Researcher: A tryptophan sits on a strand in the site we are looking at on NUDT15, a nucleotide triphosphate diphosphatase from Xenophilus.

The target sequence: MNVNSASSVPLETVLGVGVAIRRDGRYLFGLRRSALGRGTWGFPGGHLEPGEDPFACAARELLEETGLHLSNARAEGWFSHVDSGRRYLTLYVCGDAGGDAQLREPSKCAGWQWLLQDECPGPLFAPTAGYFASASSASRQAPG

The starting minibinder: MKKRNDEPLTPEDKEAIIKFFKKNEKKGPKKALKALKGLYDFFSPEGQEFLDEQLERILKNAR

Here is the predicted structure of the unmutated complex.
């Protein structure tokens, strides 16, 4: 049975953010140690708390995980997927952050790196892969 | 030029969003409205129409 046919049972729903910090074509990626997506590379992020603005959530999670301060935050779409019997709806927040990322939560992340998408040493965490799939569907106008 | 996810929200995605707003409504209409405003720019015009419906519902229930 394919995973999509399991929708007959209500799924626990999680709303969260993925924080796409871009610097000169590179993004901030971390190697995940958390159970969800362990061993994959993903953006900083986390779950929305009730009443929390997604931009506030993005800033909080970025600061907690990396010590970086988010600026110029903008909404950049969303991605929905089912994993381990739960529905995840990820809101993408993009923005800027200066300085070097600190590894503040080593039990959840093995390290932070600024990488081009094609420089990632391993597979992307599904919501992070989803970010690039939707972005790459747009026509890029100017050749670089 | 970047593109947002422009696929229609599925009934399951809408239900997920509704559940989130209902939790915020229990904390008060101001929290629900703040959460709604924070979500608006993430969605296509079709998703924004859905969020407008939720705004109307929240305002009606706040009365």
């Amino acid at each position: 049975m394919n995973v999509n046919s399991a929708s007959s049972v209500p799924l626990e729903t999680v709303l969260g953010v993925g924080v796409a910090i871009r610097r000169d074509g590179r993004y901030l990626f971390g190697l995940r140690r958390s159970a969800l997506g362990r061993g994959t590379w993903g953006f900083p992020g986390g779950h929305l708390e009730p009443g929390e603005d997604p931009f506030a959530c993005a800033a909080r999670e970025l600061l907690e995980e990396t010590g970086l301060h988010l600026s110029n935050a903008r909404a950049e779409g969303w991605f929905s997927h089912v994993d381990s019997g739960r529905r995840y709806l990820t809101l993408y927040v993009c923005g800027d952050a200066g300085g070097d990322a600190q590894l503040r939560e080593p039990s959840k992340c093995a390290g932070w790196q600024w990488l081009l998408q094609d420089e990632c040493p391993g597979p992307l965490f599904a919501p992070t892969a989803g970010y690039f799939a939707s972005a790459s569907s747009a026509s890029r106008q100017a050749p670089g | 030029m970047k593109k947002r996810n422009d696929e229609p929200l599925t009934p399951e995605d809408k239900e997920a969003i509704i559940k989130f707003f209902k939790k915020n409504e229990k904390k008060g209409p101001k929290k629900a409205l703040k959460a709604l405003k924070g979500l608006y720019d993430f969605f296509s015009p079709e998703g924004q129409e859905f969020l407008d419906e939720q705004l109307e519902r929240i305002l009606k229930n706040a009365r």

How do they meet?

Modeller: These structures and binding effects are all model predictions, untested by experiment. That tryptophan, the target's W78, lies among strands flanked by a loop running from L48 to D53. The binder covers this surface with two helices and adjoining loops.

Researcher: Taking the start as the current lead, what does G38Y/L39I do in the binder's second helix?

Modeller: The design ranks lower. The glycine only grazed the target, whereas tyrosine lies against its E52, D53 and P54. Isoleucine keeps leucine's contact with target L91. The added contacts don't explain the decline, and either mutation could be responsible.

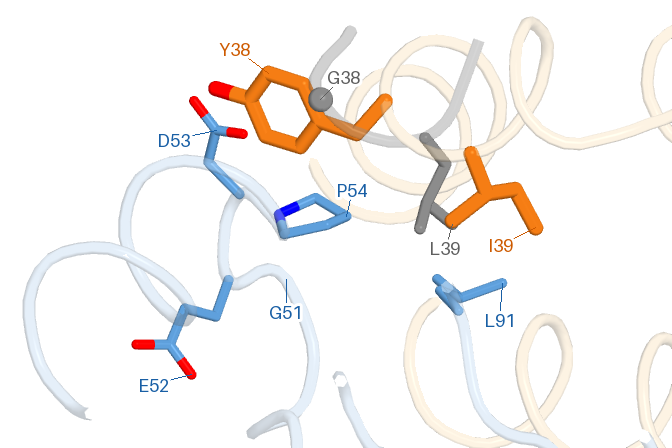
G38Y/L39I near target G51 to P54 and L91, with old side chains gray, new ones orange and target residues blue. The close-ups each come from a single predicted structure, whose polar contacts are dashed; the text goes by what most predictions agree on, which may be fewer bonds.

Researcher: And F42R, in the same helix?

Modeller: The modelled interface deteriorates sharply, and the binder cannot be placed reliably. F42 nestles among the target's P54, F55, A75, L91, Y92 and V93. That largely nonpolar pocket probably cannot compensate for burying a charge.

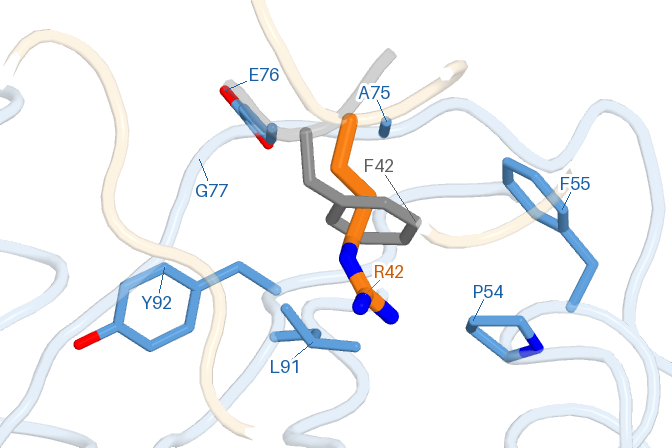
F42R laid onto the earlier pose, among target P54, F55, A75, L91 and Y92.

Researcher: What about E12Q/F43K?

Modeller: It ranks far lower, with no trustworthy pose. E12, in the first helix, rested against target R87, and F43, just past the second helix, against W78 and L91. Lysine seems ill suited to those hydrophobic partners, though E12Q may contribute.

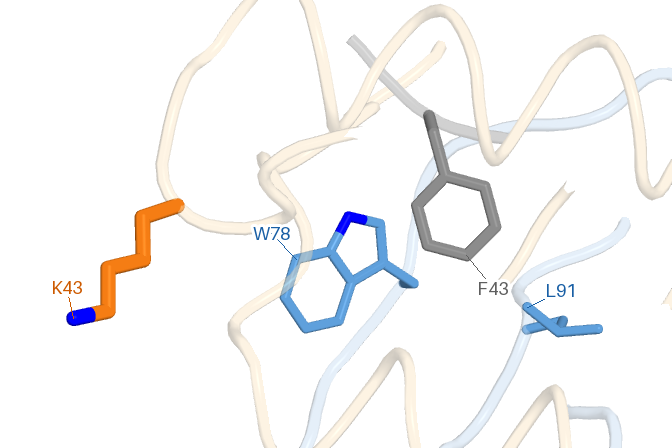
F43K laid onto the earlier pose, beside target W78 and L91.

Researcher: How does D13Q fare in the first helix?

Modeller: The ranking is essentially unchanged. Glutamine retains the contact with target W78 and the hydrogen bond to S80 but gives up the salt bridge to R87, so that charge pair appears dispensable.

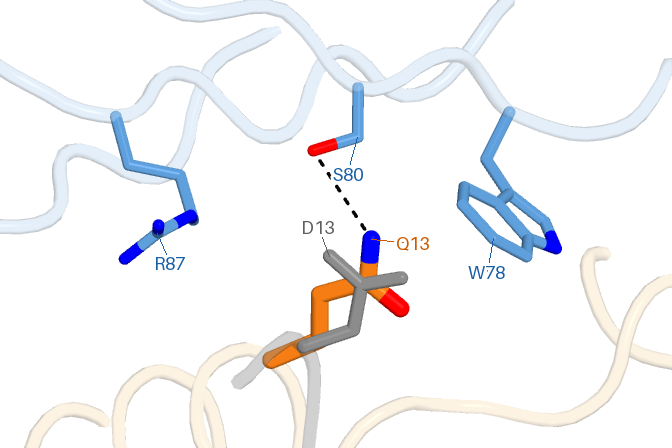
D13Q with target W78, S80 and R87.

Researcher: What happens with L39F?

Modeller: The modelled interface improves greatly, making this the current lead. Leucine reached only target L91, while phenylalanine also meets L15, L48 and P54. The broad ring seems to fill a hydrophobic hollow between the target's strands and loop.

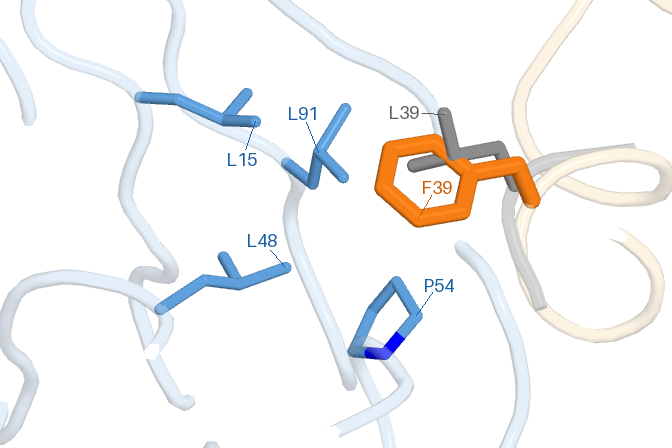
L39F among target L15, L48, P54 and L91.

Researcher: With F39 in place, what about F42H/F43M?

Modeller: That design ranks far lower. Histidine hydrogen bonds to the backbone of target Y92 but lets go of P54 and V93, and methionine holds W78 without L91. The new bond probably cannot repay the lost nonpolar contact, though the mutations' shares are unresolved.

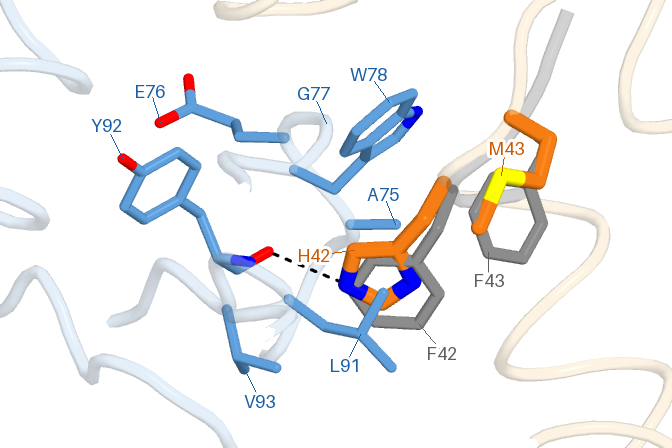
F42H/F43M near target A75, W78, L91, Y92 and V93.

Researcher: And T10Q/A35Y?

Modeller: The modelled interface deteriorates. Both original residues only brushed the target. Q10, just before the first helix, now leans on target R87, while Y35, in the second, meets G51 and E52 and hydrogen bonds to G51's backbone. Binder F20 and K27 lose contacts with that same loop, so crowding is a possible cause.

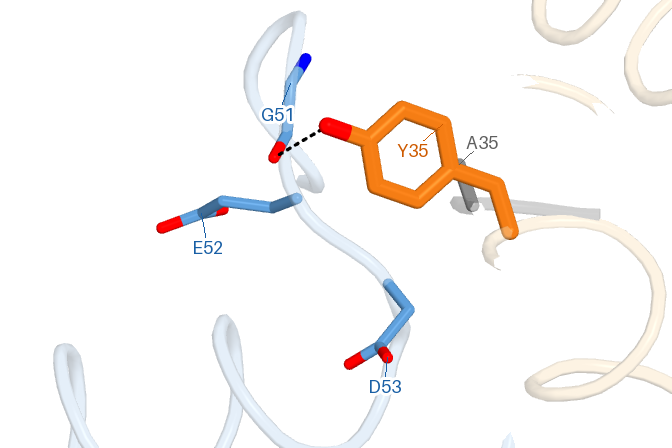
A35Y beside target G51, E52 and D53.

Researcher: Where does K2E/F39L land?

Modeller: Far lower in the ranking. In the binder's tail, K2 touched target E76 and Y131, whereas glutamate scarcely reaches the like-charged E76. Leucine at 39 retreats to L91 alone. Undoing L39F probably accounts for much of the drop.

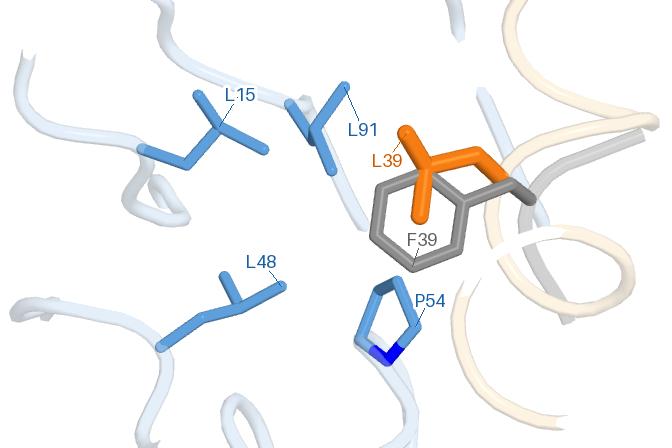
F39L with target L15, L48, P54 and L91.

Researcher: What does S44G do, in the loop after the second helix?

Modeller: The modelled interface holds about steady. Neither serine nor glycine makes lasting contact with the target, which may explain the indifference. The current lead keeps its serine.

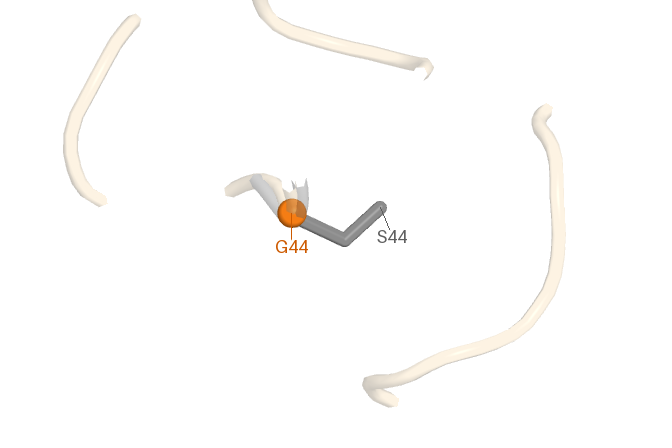
S44G, with no target residue near enough to draw.

Researcher: How about L9E/F42Y?

Modeller: The modelled interface deteriorates badly. Glutamate, in the loop before the first helix, still touches target W78 as leucine did. The binder shifts, and tyrosine lies along A75, E76 and G77, hydrogen bonding to A75's backbone. Its hydroxyl may not fit deep in the pocket, but placing a charge against W78 could also cost.

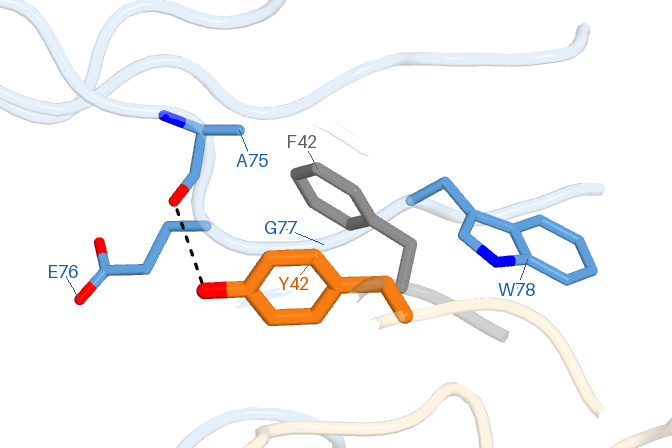
F42Y near target A75 to W78, with the old binder laid onto the new pose.

Researcher: And M1Q/N24T?

Modeller: It ranks higher and becomes the current lead. Position 1 has no persistent target contact either way. In the first helix, threonine keeps asparagine's hydrogen bond to the backbone of target G51 and rests against G51 instead of P50. Binder K23 now meets P50, and A35 meets D53. A snugger fit along the loop is plausible, although neither mutation is tested alone.

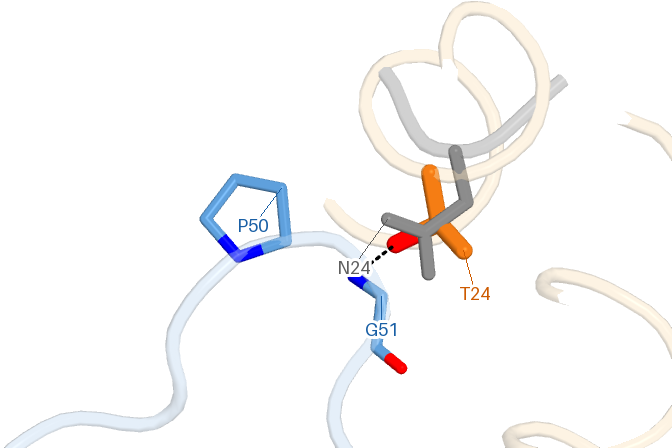
N24T beside target P50 and G51.

Researcher: What does D13E/D41L do to that design?

Modeller: The ranking hardly moves, so neither is kept. The longer glutamate preserves aspartate's links to target S80, R87 and L89. Leucine, in the second helix, reaches F55, where aspartate only skimmed A75. Binder E12 and I17 lose their contacts with R87 and L89, perhaps offsetting any gain.

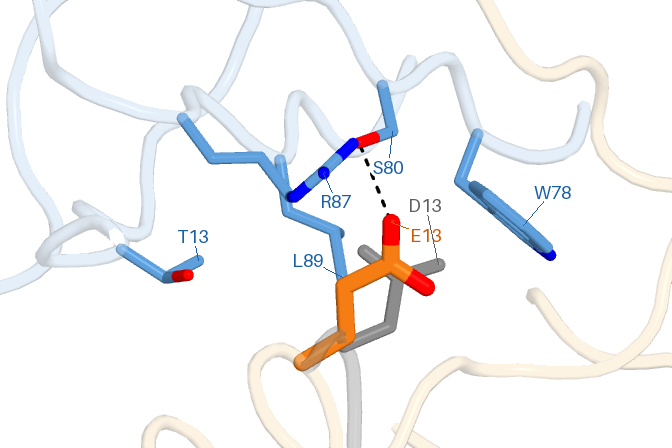
D13E with target S80, R87 and L89.

Researcher: What about K2S?

Modeller: It ranks about level. In the current lead, lysine merely grazes target A135, and serine finds no regular partner, so this tail position seems to contribute little.

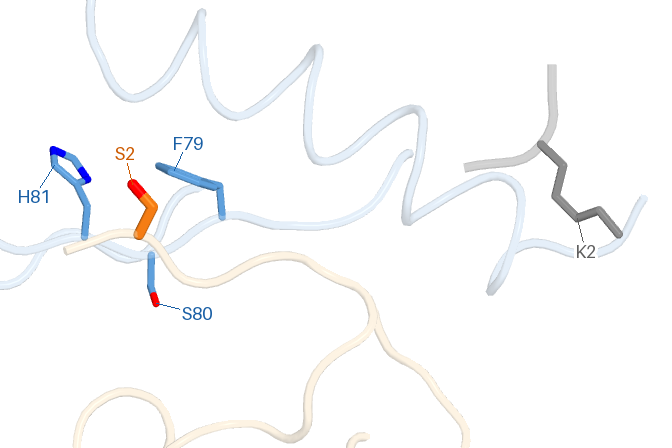
K2S near target F79, S80 and H81, with the old binder laid onto the new pose.

Researcher: And F43L?

Modeller: The modelled interface deteriorates. Leucine stays against target W78 but loses L91, as methionine did. Hydrophobic character alone appears insufficient, and spanning both residues may take the ring.

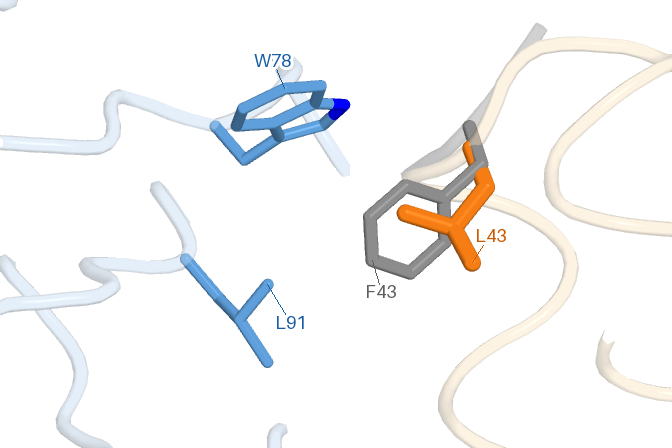
F43L with target W78 and L91.

Researcher: How does F39M/F42I come out?

Modeller: It ranks much the same, and the current lead stays. Methionine keeps only target L91. Isoleucine holds P54, A75 and L91, trading F55, Y92 and V93 for G77 and W78. Binder K3 picks up target Y131, and K34 forms a salt bridge with D53. Those gains may compensate, but the contacts don't fully explain why losing both rings costs so little.

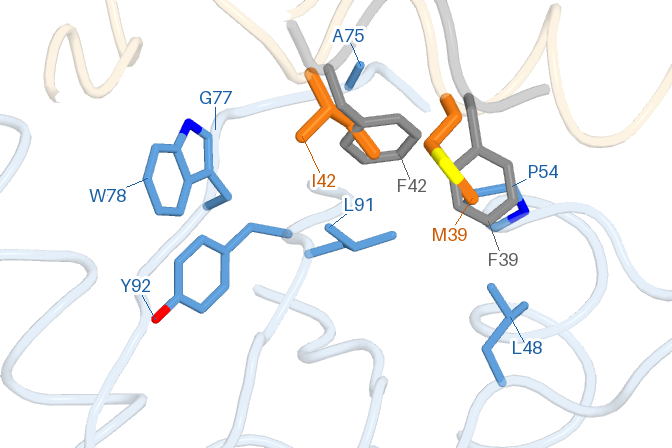
F39M/F42I among target L48, P54, A75, W78 and L91.

Researcher: What happens with F42K?

Modeller: The design ranks far lower. Lysine leaves the pocket for target E76 and G77, with a backbone hydrogen bond to W78. The binder moves, breaking T24's bond to G51 and F39's contact with L15. Keeping the charge out of a nonpolar pocket seems to disturb the wider fit.

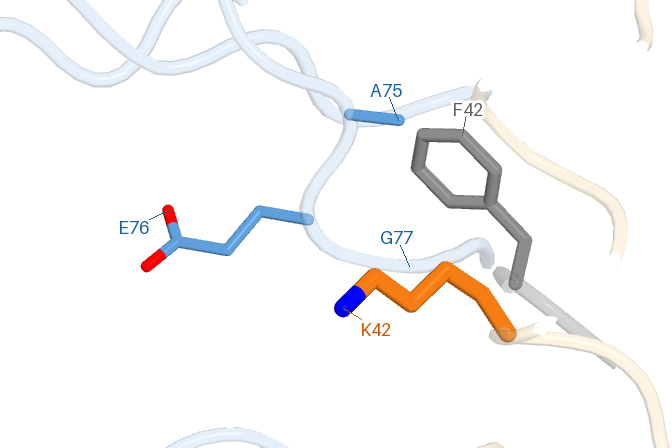
F42K near target A75, E76 and G77, with the old binder laid onto the new pose.

Researcher: And P8V/F42R?

Modeller: The modelled interface deteriorates steeply. Valine, in the loop before the first helix, just skims target W78, as proline did. Arginine hydrogen bonds to the backbones of G77 and Y92 but misses P54, F55 and V93, and binder D13 loses its bond to S80. Given its earlier result alone, arginine is the likelier cause.

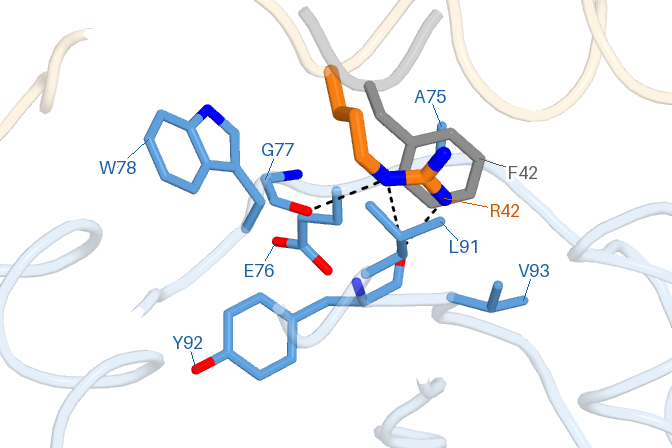
F42R among target A75, G77, W78, L91 and Y92.

Researcher: Which design is best overall?

Modeller: The one carrying M1Q/N24T/L39F, which ranks far higher than the start and has a confidently predicted interface.

Its sequence: QKKRNDEPLTPEDKEAIIKFFKKTEKKGPKKALKALKGFYDFFSPEGQEFLDEQLERILKNAR

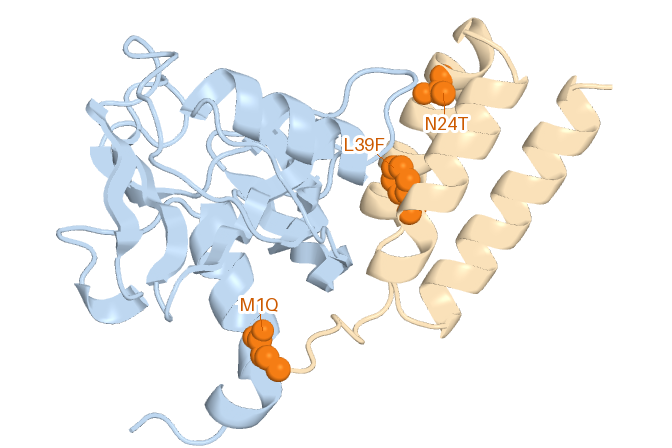
The final complex, with the target pale blue, the binder pale orange and the changed side chains as orange spheres.

Researcher: So what does this target want from a binder?

Modeller: The predictions favor a hydrophobic cluster around target L91. Binder F39 extends to L15, L48 and P54, F42 fills the pocket beside F55 and V93, and F43 spans W78 and L91. Phenylalanine suits all three, although methionine at 39 together with isoleucine at 42 does about as well.

Around that cluster, binder L9, I17 and F20 add nonpolar contacts. Position 13 accepts aspartate, glutamate or glutamine for the hydrogen bond to target S80, and a compact polar residue at 24 bonds to G51's backbone.

The predictions argue against charged or polar side chains at 42, leucine at 39 or 43, and, less certainly, lysine at 43 or tyrosine at 35 or 38 beside the target's loop.